# Mutating a nanobody against a GspE N-terminal domain protein

Our target is a type II secretion system protein GspE N-terminal domain-containing protein from Thermodesulfobacteriota.

Target sequence: MVKDRFGQFLISKGIVNEAAVLKALDFQQQHTFTIGQLALTQHKLTVRQVLTILNTQIVSPKLFGEIAVELGYLTEQDFSDLIDLQKQKKPFLGEILVDMEEITAEQLNSLLIEFKKEMA

Starting nanobody, numbered sequentially along the chain: QVQLQESGGGLVQPGGSLRLSCAASGSILSNNLIGWYRQAPGKQREPVAISLNPRLLVYAEPVKGRFTISRDNAQNKVYLQMNSLKPEDTAVYYCWLVDELRQRYSWGQGTQVTVSS

Modelled complex:
């Protein structure tokens, strides 16, 4: 089931099918920066801390950011800020669908206007 | 599920070089963590050289300047160039791939590296 609001909007309008939206969401996920990458580039963690977290992950199913907070290398606020940055840098689903040729750029522009009206 | 197969290990004299290769059965994605861990006799497995993405490479202090990790995403391979090898580098070297966002990971079977006179 597609949980993305814009993705659901496109499906409800019959513009794209669910399979195409799921493929685009998978592509979006593949091109989203991870918390570990952002923490290092934002200088919130040192190389040594990153390696310690990765070594802990060998025996733990916990997420990178969760381990970082448990070890005291990140605050909860640092983790929250990194999550917000990750969302900010995430590729836009609509542009992915254009790149996949599921919709045109002109269609995307019209659909975004319509989508914003329905969300208002 | 991605399967990993290491190769290139062997016996080498101190000061020598080896190049390890890790072949993946599927695509290595740009945001996948992939890298090399090693386990020496009687020790825990430890990270050696990790590619967090194609441009963000981290190294454990003992190998910095001597080992170089590289990716070939087009051929789904990752390499570890090991120069100036020391007896302390003797270990089984494992390739590890992590898709953090999908919470998926794979280990290779390991390849033995022995540095001895």
């Amino acid at each position: 089931m597609v949980k993305d609001r814009f993705g659901q909007f496109l499906i409800s309008k019959g513009i794209v099918n669910e399979a195409a939206v799921l493929k685009a969401l998978d592509f979006q996920q593949q091109h989203t920066f991870t918390i570990g990458q952002l923490a290092l580039t934002q200088h919130k963690l040192t190389v040594r801390q990153v390696l310690t977290i990765l070594n802990t992950q060998i025996v733990s199913p916990k997420l990178f950011g969760e381990i970082a907070v448990e070890l005291g290398y990140l605050t909860e606020q640092d983790f929250s800020d990194l999550i917000d940055l990750q969302k900010q840098k995430k590729p836009f689903l609509g542009e992915i669908l254009v790149d996949m040729e599921e919709i045109t750029a002109e269609q995307l522009n019209s659909l975004l206007i319509e989508f914003k009206k329905e969300m208002a | 599920q991605v399967q990993l197969q290491e190769s290139g290990g062997g016996l080498v004299q101190p000061g020598g070089s080896l190049r390890l290769s890790c072949a993946a059965s599927g695509s290595i994605l740009s945001n996948n963590l992939i890298g090399w861990y090693r386990q020496a006799p009687g020790k825990q497995r430890e990270p050696v050289a990790i590619s967090l993405n194609p441009r963000l490479l981290v190294y454990a202090e003992p190998v910095k300047g001597r080992f170089t990790i590289s990716r070939d995403n087009a051929q789904n391979k990752v390499y570890l160039q090991m120069n100036s090898l020391k007896p302390e580098d003797t270990a089984v070297y494992y390739c590890w791939l992590v898709d953090e966002l999908r919470q998926r990971y794979s280990w290779g079977q390991g390849t033995q590296v022995t540095v001895s006179s």

Every structure here is computed, and each mutation's effect is inferred from the predicted interface rather than measured.

## 1. N31L

We begin with N31L in CDR1, which is predicted to bind far worse than the parent, our name for the best design so far. The binder's Asn31 hydrogen-bonds to the target backbone at Gln29, Gln30 and Thr32, where a helix gives way to a loop, and also rests against Gln30. Leucine is similar in size, but its side chain cannot form hydrogen bonds. That probably explains why the mutant has no reliable docking position.

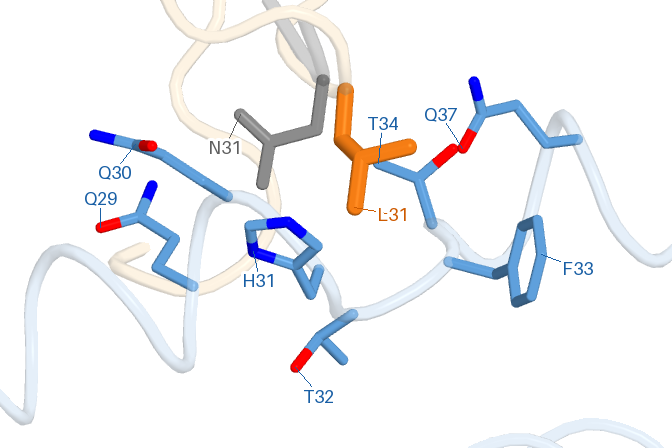
N31L beside target Gln29, Gln30 and Thr32, with the old side chain gray, the new one orange and target residues blue. The close-ups each come from a single predicted structure, whose polar contacts are dashed; a bond that most other predictions lack is treated as absent in the text.

## 2. L56Y

In CDR2, L56Y is predicted to weaken binding. The parent's Leu56 lies against Gln37 and Leu40 on a target helix. With tyrosine there, the complex becomes too uncertain to read contacts from. Perhaps the ring is too bulky, or its hydroxyl is unwelcome beside the target's leucine.

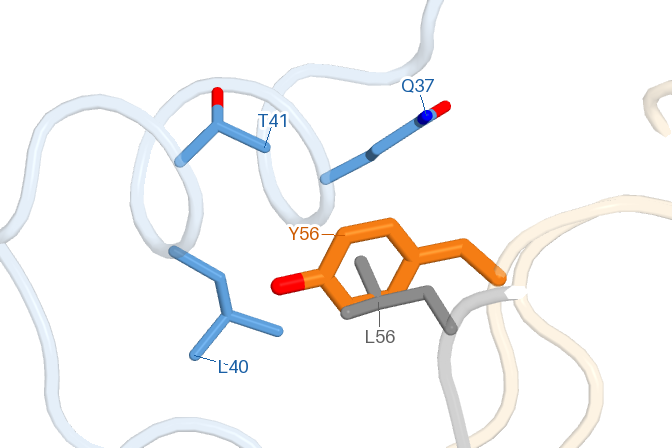
L56Y with target Gln37, Leu40 and Thr41.

## 3. L29V and L56P

Now take L29V and L56P together: predicted affinity is far lower. In the parent, CDR1's Leu29 touches the target's Gln30, while Leu56 covers target Gln37 and Leu40. Valine shortens the reach of the first, and proline both shortens the second and constrains its backbone. No dependable pose emerges, and this mutant alone cannot divide the blame.

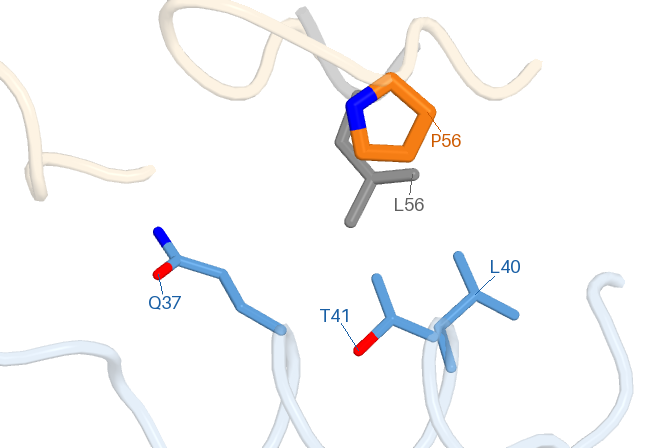
L56P near target Gln37, Leu40 and Thr41, with the mutant laid onto the parent's pose.

## 4. N53E and L101S

Pairing N53E in CDR2 with L101S in CDR3 is predicted to impair binding severely. The binder's Asn53 sits against target Gln37, and its Leu101 against target Gln29 and Thr32. One mutation adds length and negative charge, while the other removes a hydrophobic surface. Either could be why the model no longer places the nanobody convincingly.

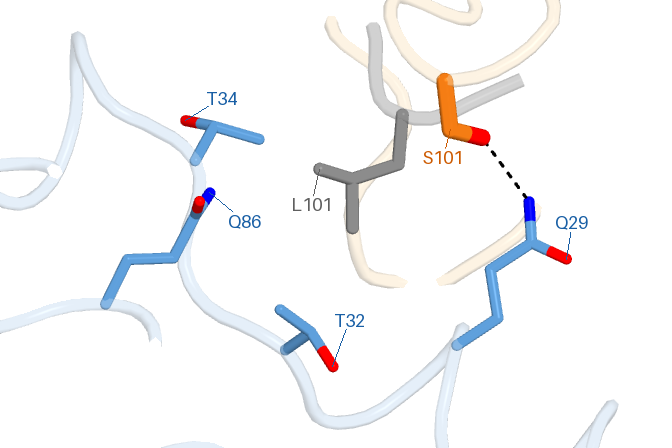
L101S with target Gln29, Thr32, Thr34 and Gln86.

## 5. I50M

I50M, in CDR2, is predicted to bind much worse. The parent's Ile50 meets the target's Leu54 in a hydrophobic contact, and with methionine the binding mode is uncertain. Both side chains are nonpolar, so shape is the likely issue: isoleucine is compact and branched, whereas methionine is longer and more flexible.

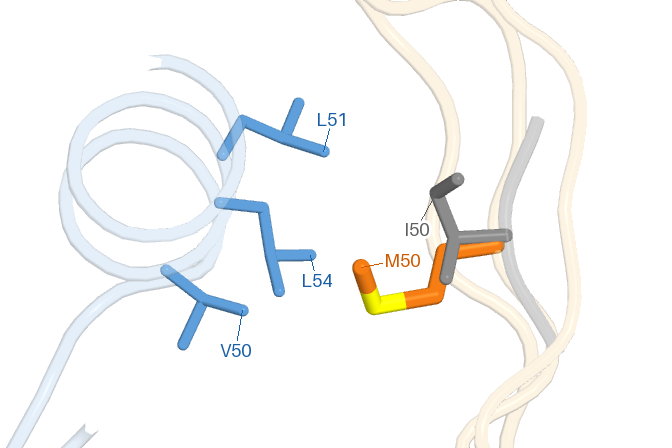
I50M near target Val50, Leu51 and Leu54, with the mutant superimposed on the parent's pose.

## 6. Y59V

With Y59V, also in CDR2, predicted affinity is about the same. The binder's Tyr59 only grazes target Val47 and Leu51, and valine just brushes Leu51, so the ring seems to contribute little. A hydrogen bond from framework Tyr37 to the backbone of target Leu54 also disappears, at no evident cost. We keep the parent.

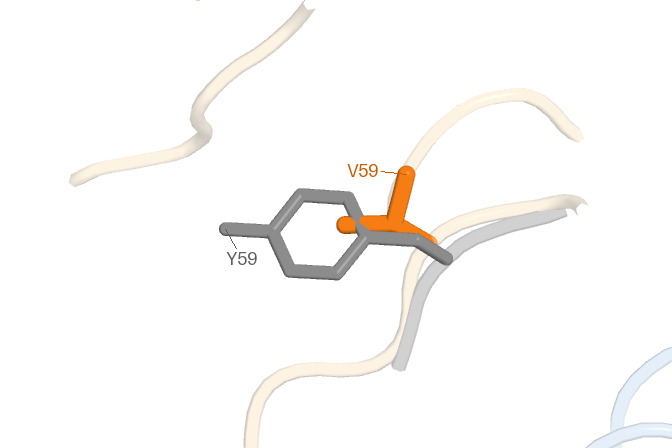
Y59V, with no target residue close enough to be drawn.

## 7. L56F

Back in CDR2, L56F is predicted to bind worse. Leucine's contacts with target Gln37 and Leu40 give way to an unresolved pose, just as with tyrosine. Phenylalanine has no hydroxyl, so that group cannot be the whole explanation. This spot more likely suits leucine's shape better than a flat ring.

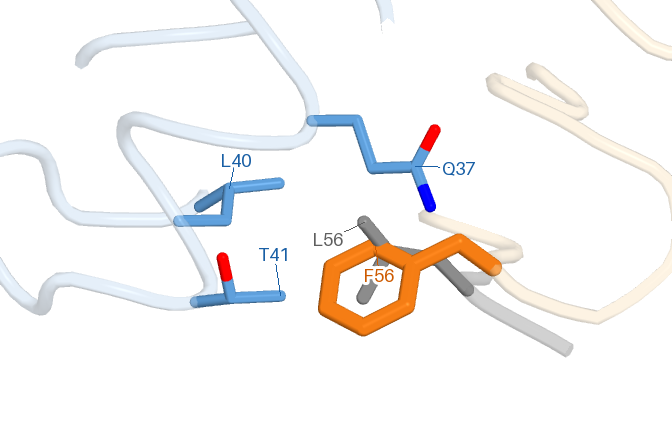
L56F with target Gln37, Leu40 and Thr41.

## 8. E100D

The CDR3 mutation E100D is predicted to weaken binding sharply. The parent's Glu100 lies against Thr34 in a target loop. Aspartate keeps the charge and drops just one methylene, yet the mutant cannot be docked with confidence. We can infer that length matters here, although that modest contact hardly explains so large an effect.

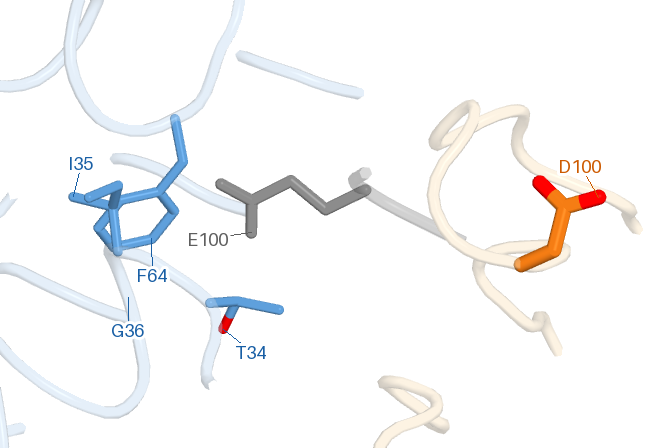
E100D near target Thr34, Ile35, Gly36 and Phe64, with the mutant laid onto the parent's pose.

## 9. L101W

Next door, L101W leaves predicted binding essentially unchanged. Leucine touches target Gln29 and Thr32, while tryptophan keeps only Gln29. The binder also loses Glu100's contact with target Thr34, Arg102's packing against target Gln29, and Tyr37's hydrogen bond to target Leu54. The contacts don't explain why these losses cost so little, but a large ring appears to be tolerated. The parent stays.

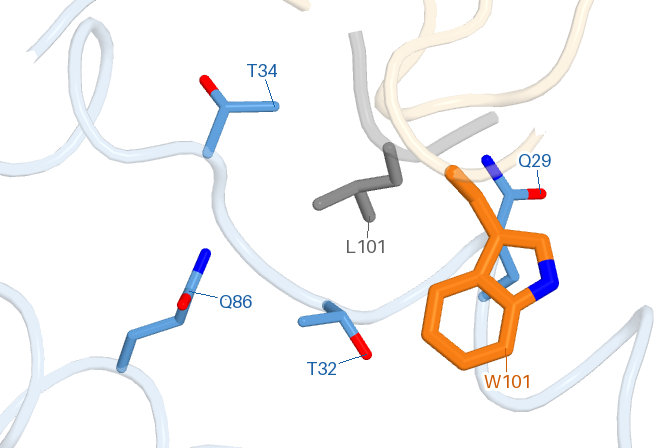
L101W with target Gln29, Thr32, Thr34 and Gln86.

## 10. N31Y and L101Y

For N31Y combined with L101Y, predicted affinity is much lower. Both binder positions face the target around Gln29 and Thr32, and the mutant has no trustworthy pose. I would suspect position 31, since tyrosine is unlikely to reproduce asparagine's bonds to the target backbone, and position 101 has already accepted a ring. Neither mutation is tested alone, though.

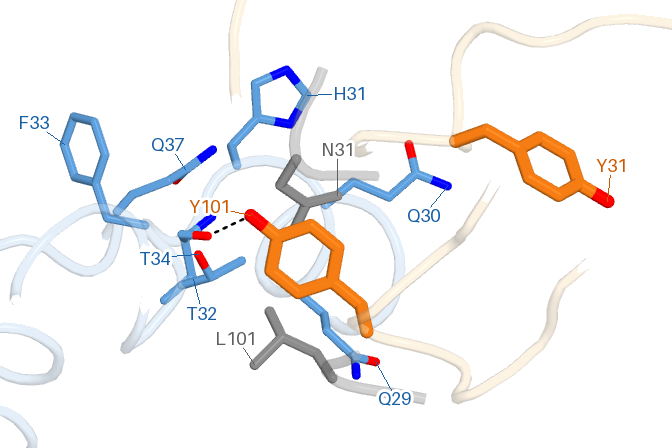
N31Y and L101Y beside the target stretch from Gln29 to Thr34.

## 11. L33D

In CDR1, L33D is predicted to bind far worse. The binder's Leu33 rests on the target's Leu54, and aspartate leaves the complex poorly defined. The likely reason is that a short, charged side chain gives up hydrophobic contact and must shed water to sit against a leucine.

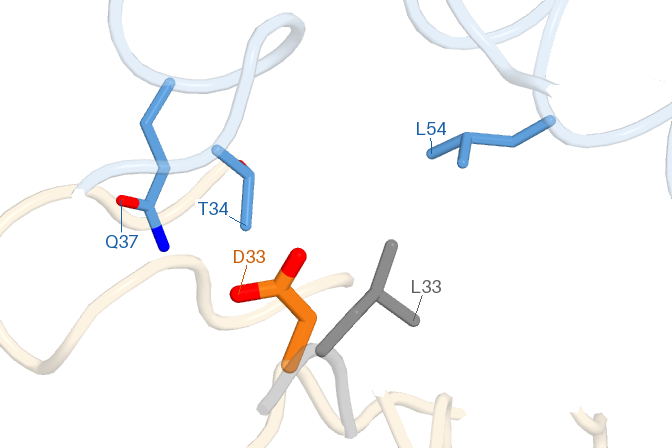
L33D near target Thr34, Gln37 and Leu54, with the mutant superimposed on the parent's pose.

## 12. L56P

Here is L56P on its own, and it is predicted to impair binding. Proline still touches target Leu40 but loses Gln37. Hydrogen bonds appear elsewhere, from binder Ser30 to the backbone of target Gln30, from the backbone of binder Asn53 to target Gln37, and from binder Tyr105 to target Gln57. They evidently don't compensate. The drop is smaller than in mutant 3, suggesting that L29V does additional harm there.

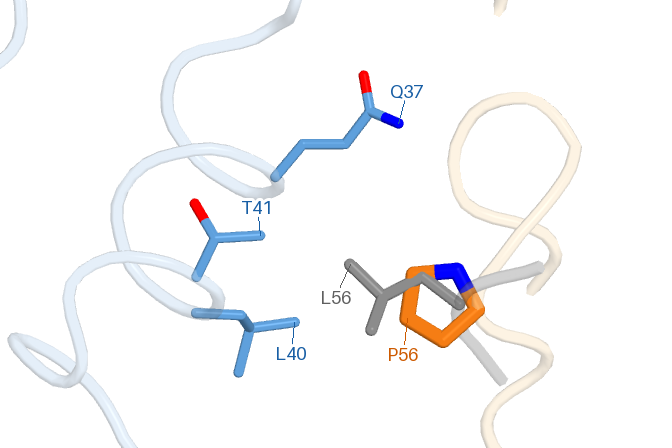
L56P with target Gln37, Leu40 and Thr41.

## 13. L101G

L101G is predicted to weaken binding greatly. Glycine removes the side chain that covers target Gln29 and Thr32 and makes CDR3 more flexible, and no clear pose remains. Since tryptophan is tolerated, this position probably needs some bulk, which would also fit the result for the serine-containing mutant 4.

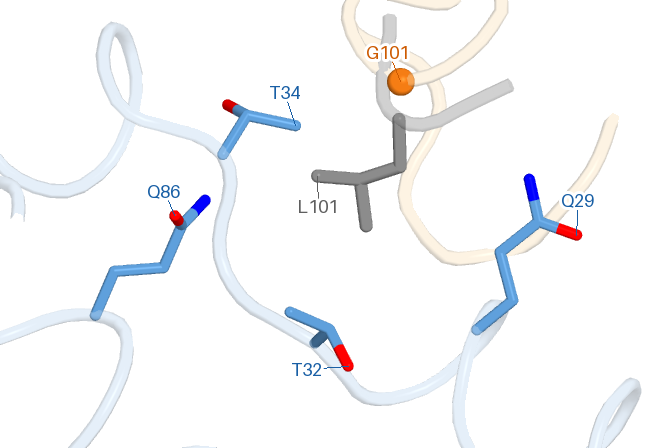
L101G with target Gln29, Thr32, Thr34 and Gln86.

## 14. N53S

In CDR2, N53S is predicted to improve binding. Asparagine lies against target Gln37, whereas serine scarcely reaches it, and the backbone of binder Ser30 now hydrogen-bonds to that glutamine. Meanwhile, binder Asn31 and Arg102 stop packing against target Gln30 and Gln29, respectively. One reading is that the smaller side chain gives Gln37 room to find a better partner, consistent with the outcome for the longer glutamate in mutant 4. This mutant becomes the parent.

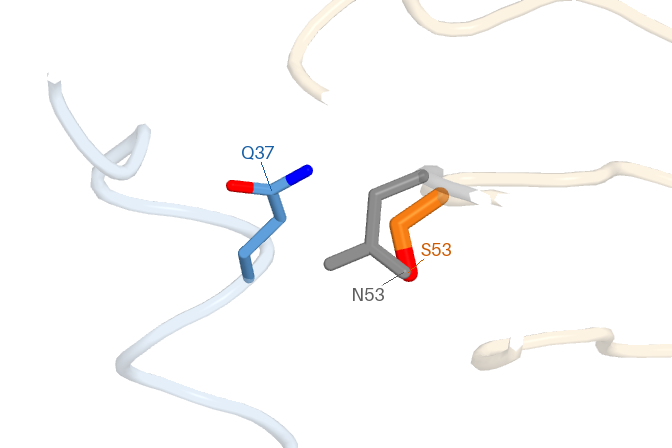
N53S with target Gln37.

## 15. L52R and W96F

Together, L52R in CDR2 and W96F in CDR3 are predicted to bind much worse than the new parent. The binder's Leu52 touches target Val50 and hydrogen-bonds through its backbone to target Gln37, while Trp96 lies against target Gln57 and Ile58. Arginine brings a long, charged chain to a hydrophobic contact, and phenylalanine offers a smaller ring. The pose becomes unreliable, and we cannot separate the two effects.

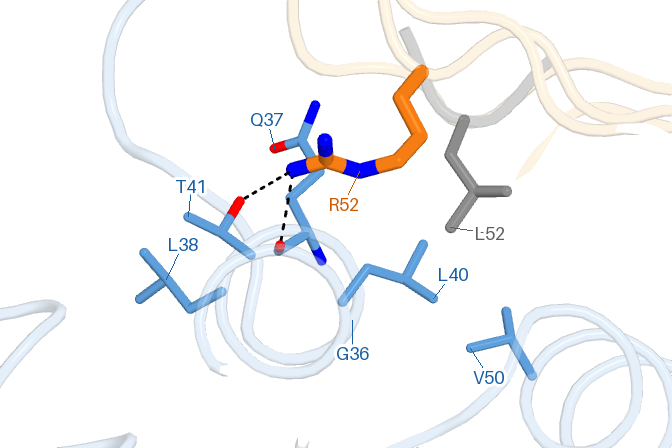
L52R with target Gln37, Leu40, Thr41 and Val50.

## 16. L101F and R102K

With L101F and R102K in CDR3, predicted affinity is higher. Phenylalanine keeps leucine's contacts with target Gln29 and Thr32 and extends to Phe33 and Thr34. Lysine preserves arginine's salt bridge to target Asp26, gives up a hydrogen bond to that residue's backbone, and comes to lie against Gln29. A ring that covers more of the target loop is an attractive explanation, but the credit belongs to the pair. Both mutations are carried forward.

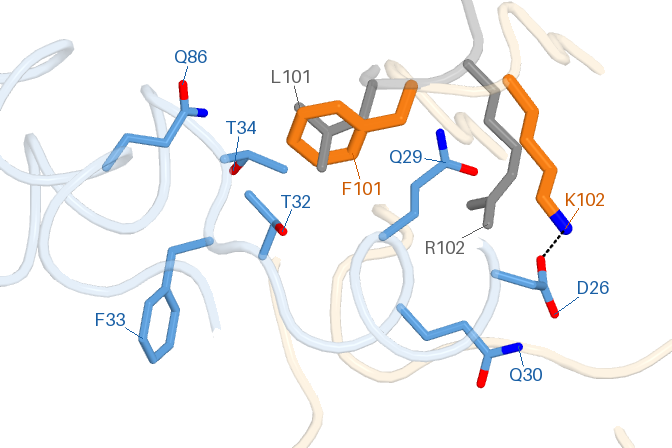
L101F and R102K with target Asp26, Gln29, Thr32, Phe33 and Thr34.

## 17. L52N and L56Q

The CDR2 pair L52N and L56Q is predicted to impair binding substantially. Asn52 keeps leucine's backbone bond to target Gln37 and loses the contact with Val50. It adds hydrogen bonds to Thr41 and the Gln37 backbone, and rests against Gln37 and Leu40. Gln56, however, only skims target Thr41, where leucine covers Gln37, Leu40 and Thr41.

The whole nanobody shifts. Its Leu33 moves from target Leu54 to Gln37, its Tyr37 from Ile58 to Leu51, and its Pro47 from Asn55 to Val47. The new polar bonds apparently cannot make up for the original hydrophobic fit.

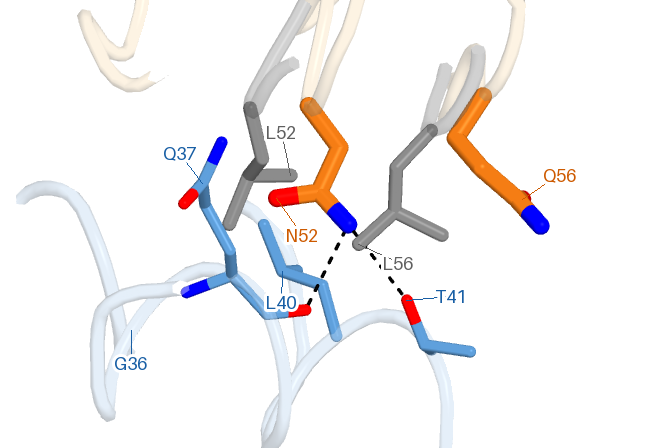
L52N and L56Q near target Gln37, Leu40 and Thr41, with the parent laid onto the mutant's pose.

## 18. L33Y

In CDR1, L33Y is predicted to strengthen binding. Tyrosine keeps leucine's contact with target Leu54 and also reaches Thr34, packing against it and forming a hydrogen bond. The binder's Trp96 gains a contact with Leu54 as well. Compare aspartate at this position: tyrosine plausibly does better because it adds a polar group while keeping a hydrophobic body. This mutant is our new parent.

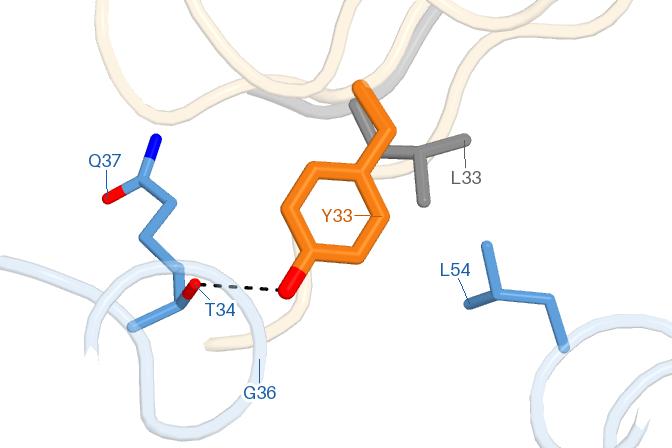
L33Y with target Thr34, Gly36, Gln37 and Leu54.

## 19. V98R

V98R, in CDR3, makes no appreciable difference to predicted affinity. Valine has no consistent contact with the target, and arginine only brushes its Gln57, Lys62 and Leu63. Binder Tyr37 gains a contact with target Asn55, and binder Glu100 a hydrogen bond to the backbone of target Phe64, without apparent benefit. Position 98 seems peripheral, and we keep the parent.

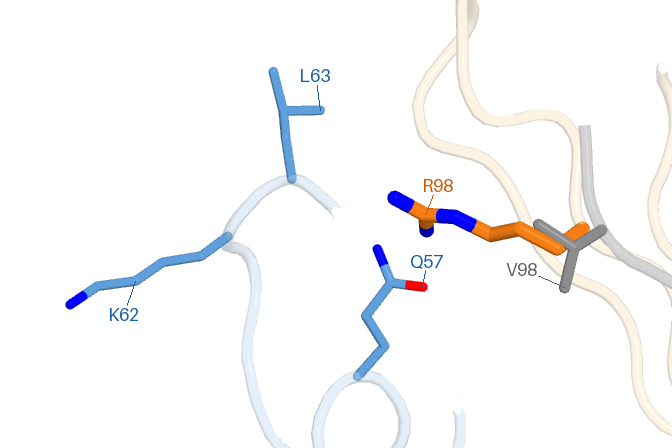
V98R with target Gln57, Lys62 and Leu63.

## What this target wants from a binder

The best design overall is mutant 18, carrying L33Y, N53S, L101F and R102K. It is predicted to bind far better than the starting nanobody, and its modelled interface is confident.

Final sequence: QVQLQESGGGLVQPGGSLRLSCAASGSILSNNYIGWYRQAPGKQREPVAISLSPRLLVYAEPVKGRFTISRDNAQNKVYLQMNSLKPEDTAVYYCWLVDEFKQRYSWGQGTQVTVSS

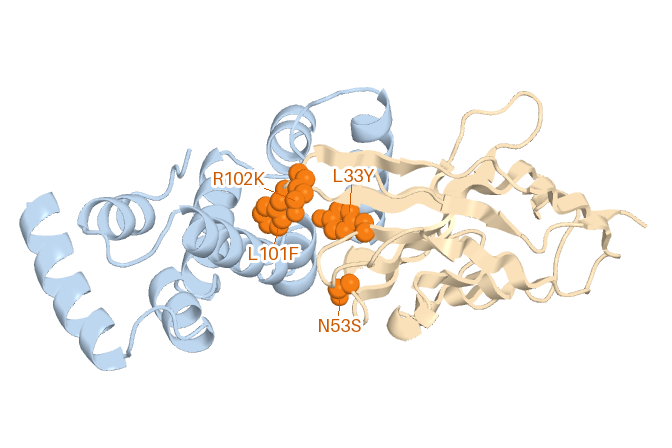
The final complex, with the target pale blue, the binder pale orange and the side chains that differ from the start as orange spheres.

So what do the predictions favor? First, hydrophobic cover for the target's Leu40, Val47, Val50, Leu51, Leu54 and Ile58. The binder supplies it with branched side chains at Ile50, Leu52, Leu56 and Val58 and rings at Tyr33 and Trp96, supported by framework Tyr37, Pro47 and Trp107.

Second, they favor well-placed polar groups. Binder Asn31 bonds to the target backbone at Gln29, Gln30 and Thr32, and Tyr33 bonds to target Thr34. A small serine at 53 accompanies backbone bonds from binder Ser30 and Leu52 to target Gln37. In CDR3, they favor glutamate at 100, now bonded to target Gln57, and the pairing of Phe101 over the target loop with a positive Lys102 facing target Asp26.

Binder positions 59 and 98 appear to matter little. Elsewhere, the predictions argue against replacing Asn31, putting a negative charge at 33, shortening Glu100, stripping the side chain from 101, or making 52 and 56 polar together. Even hydrophobic swaps need care, since methionine at 50 and a ring or proline at 56 all lower predicted affinity.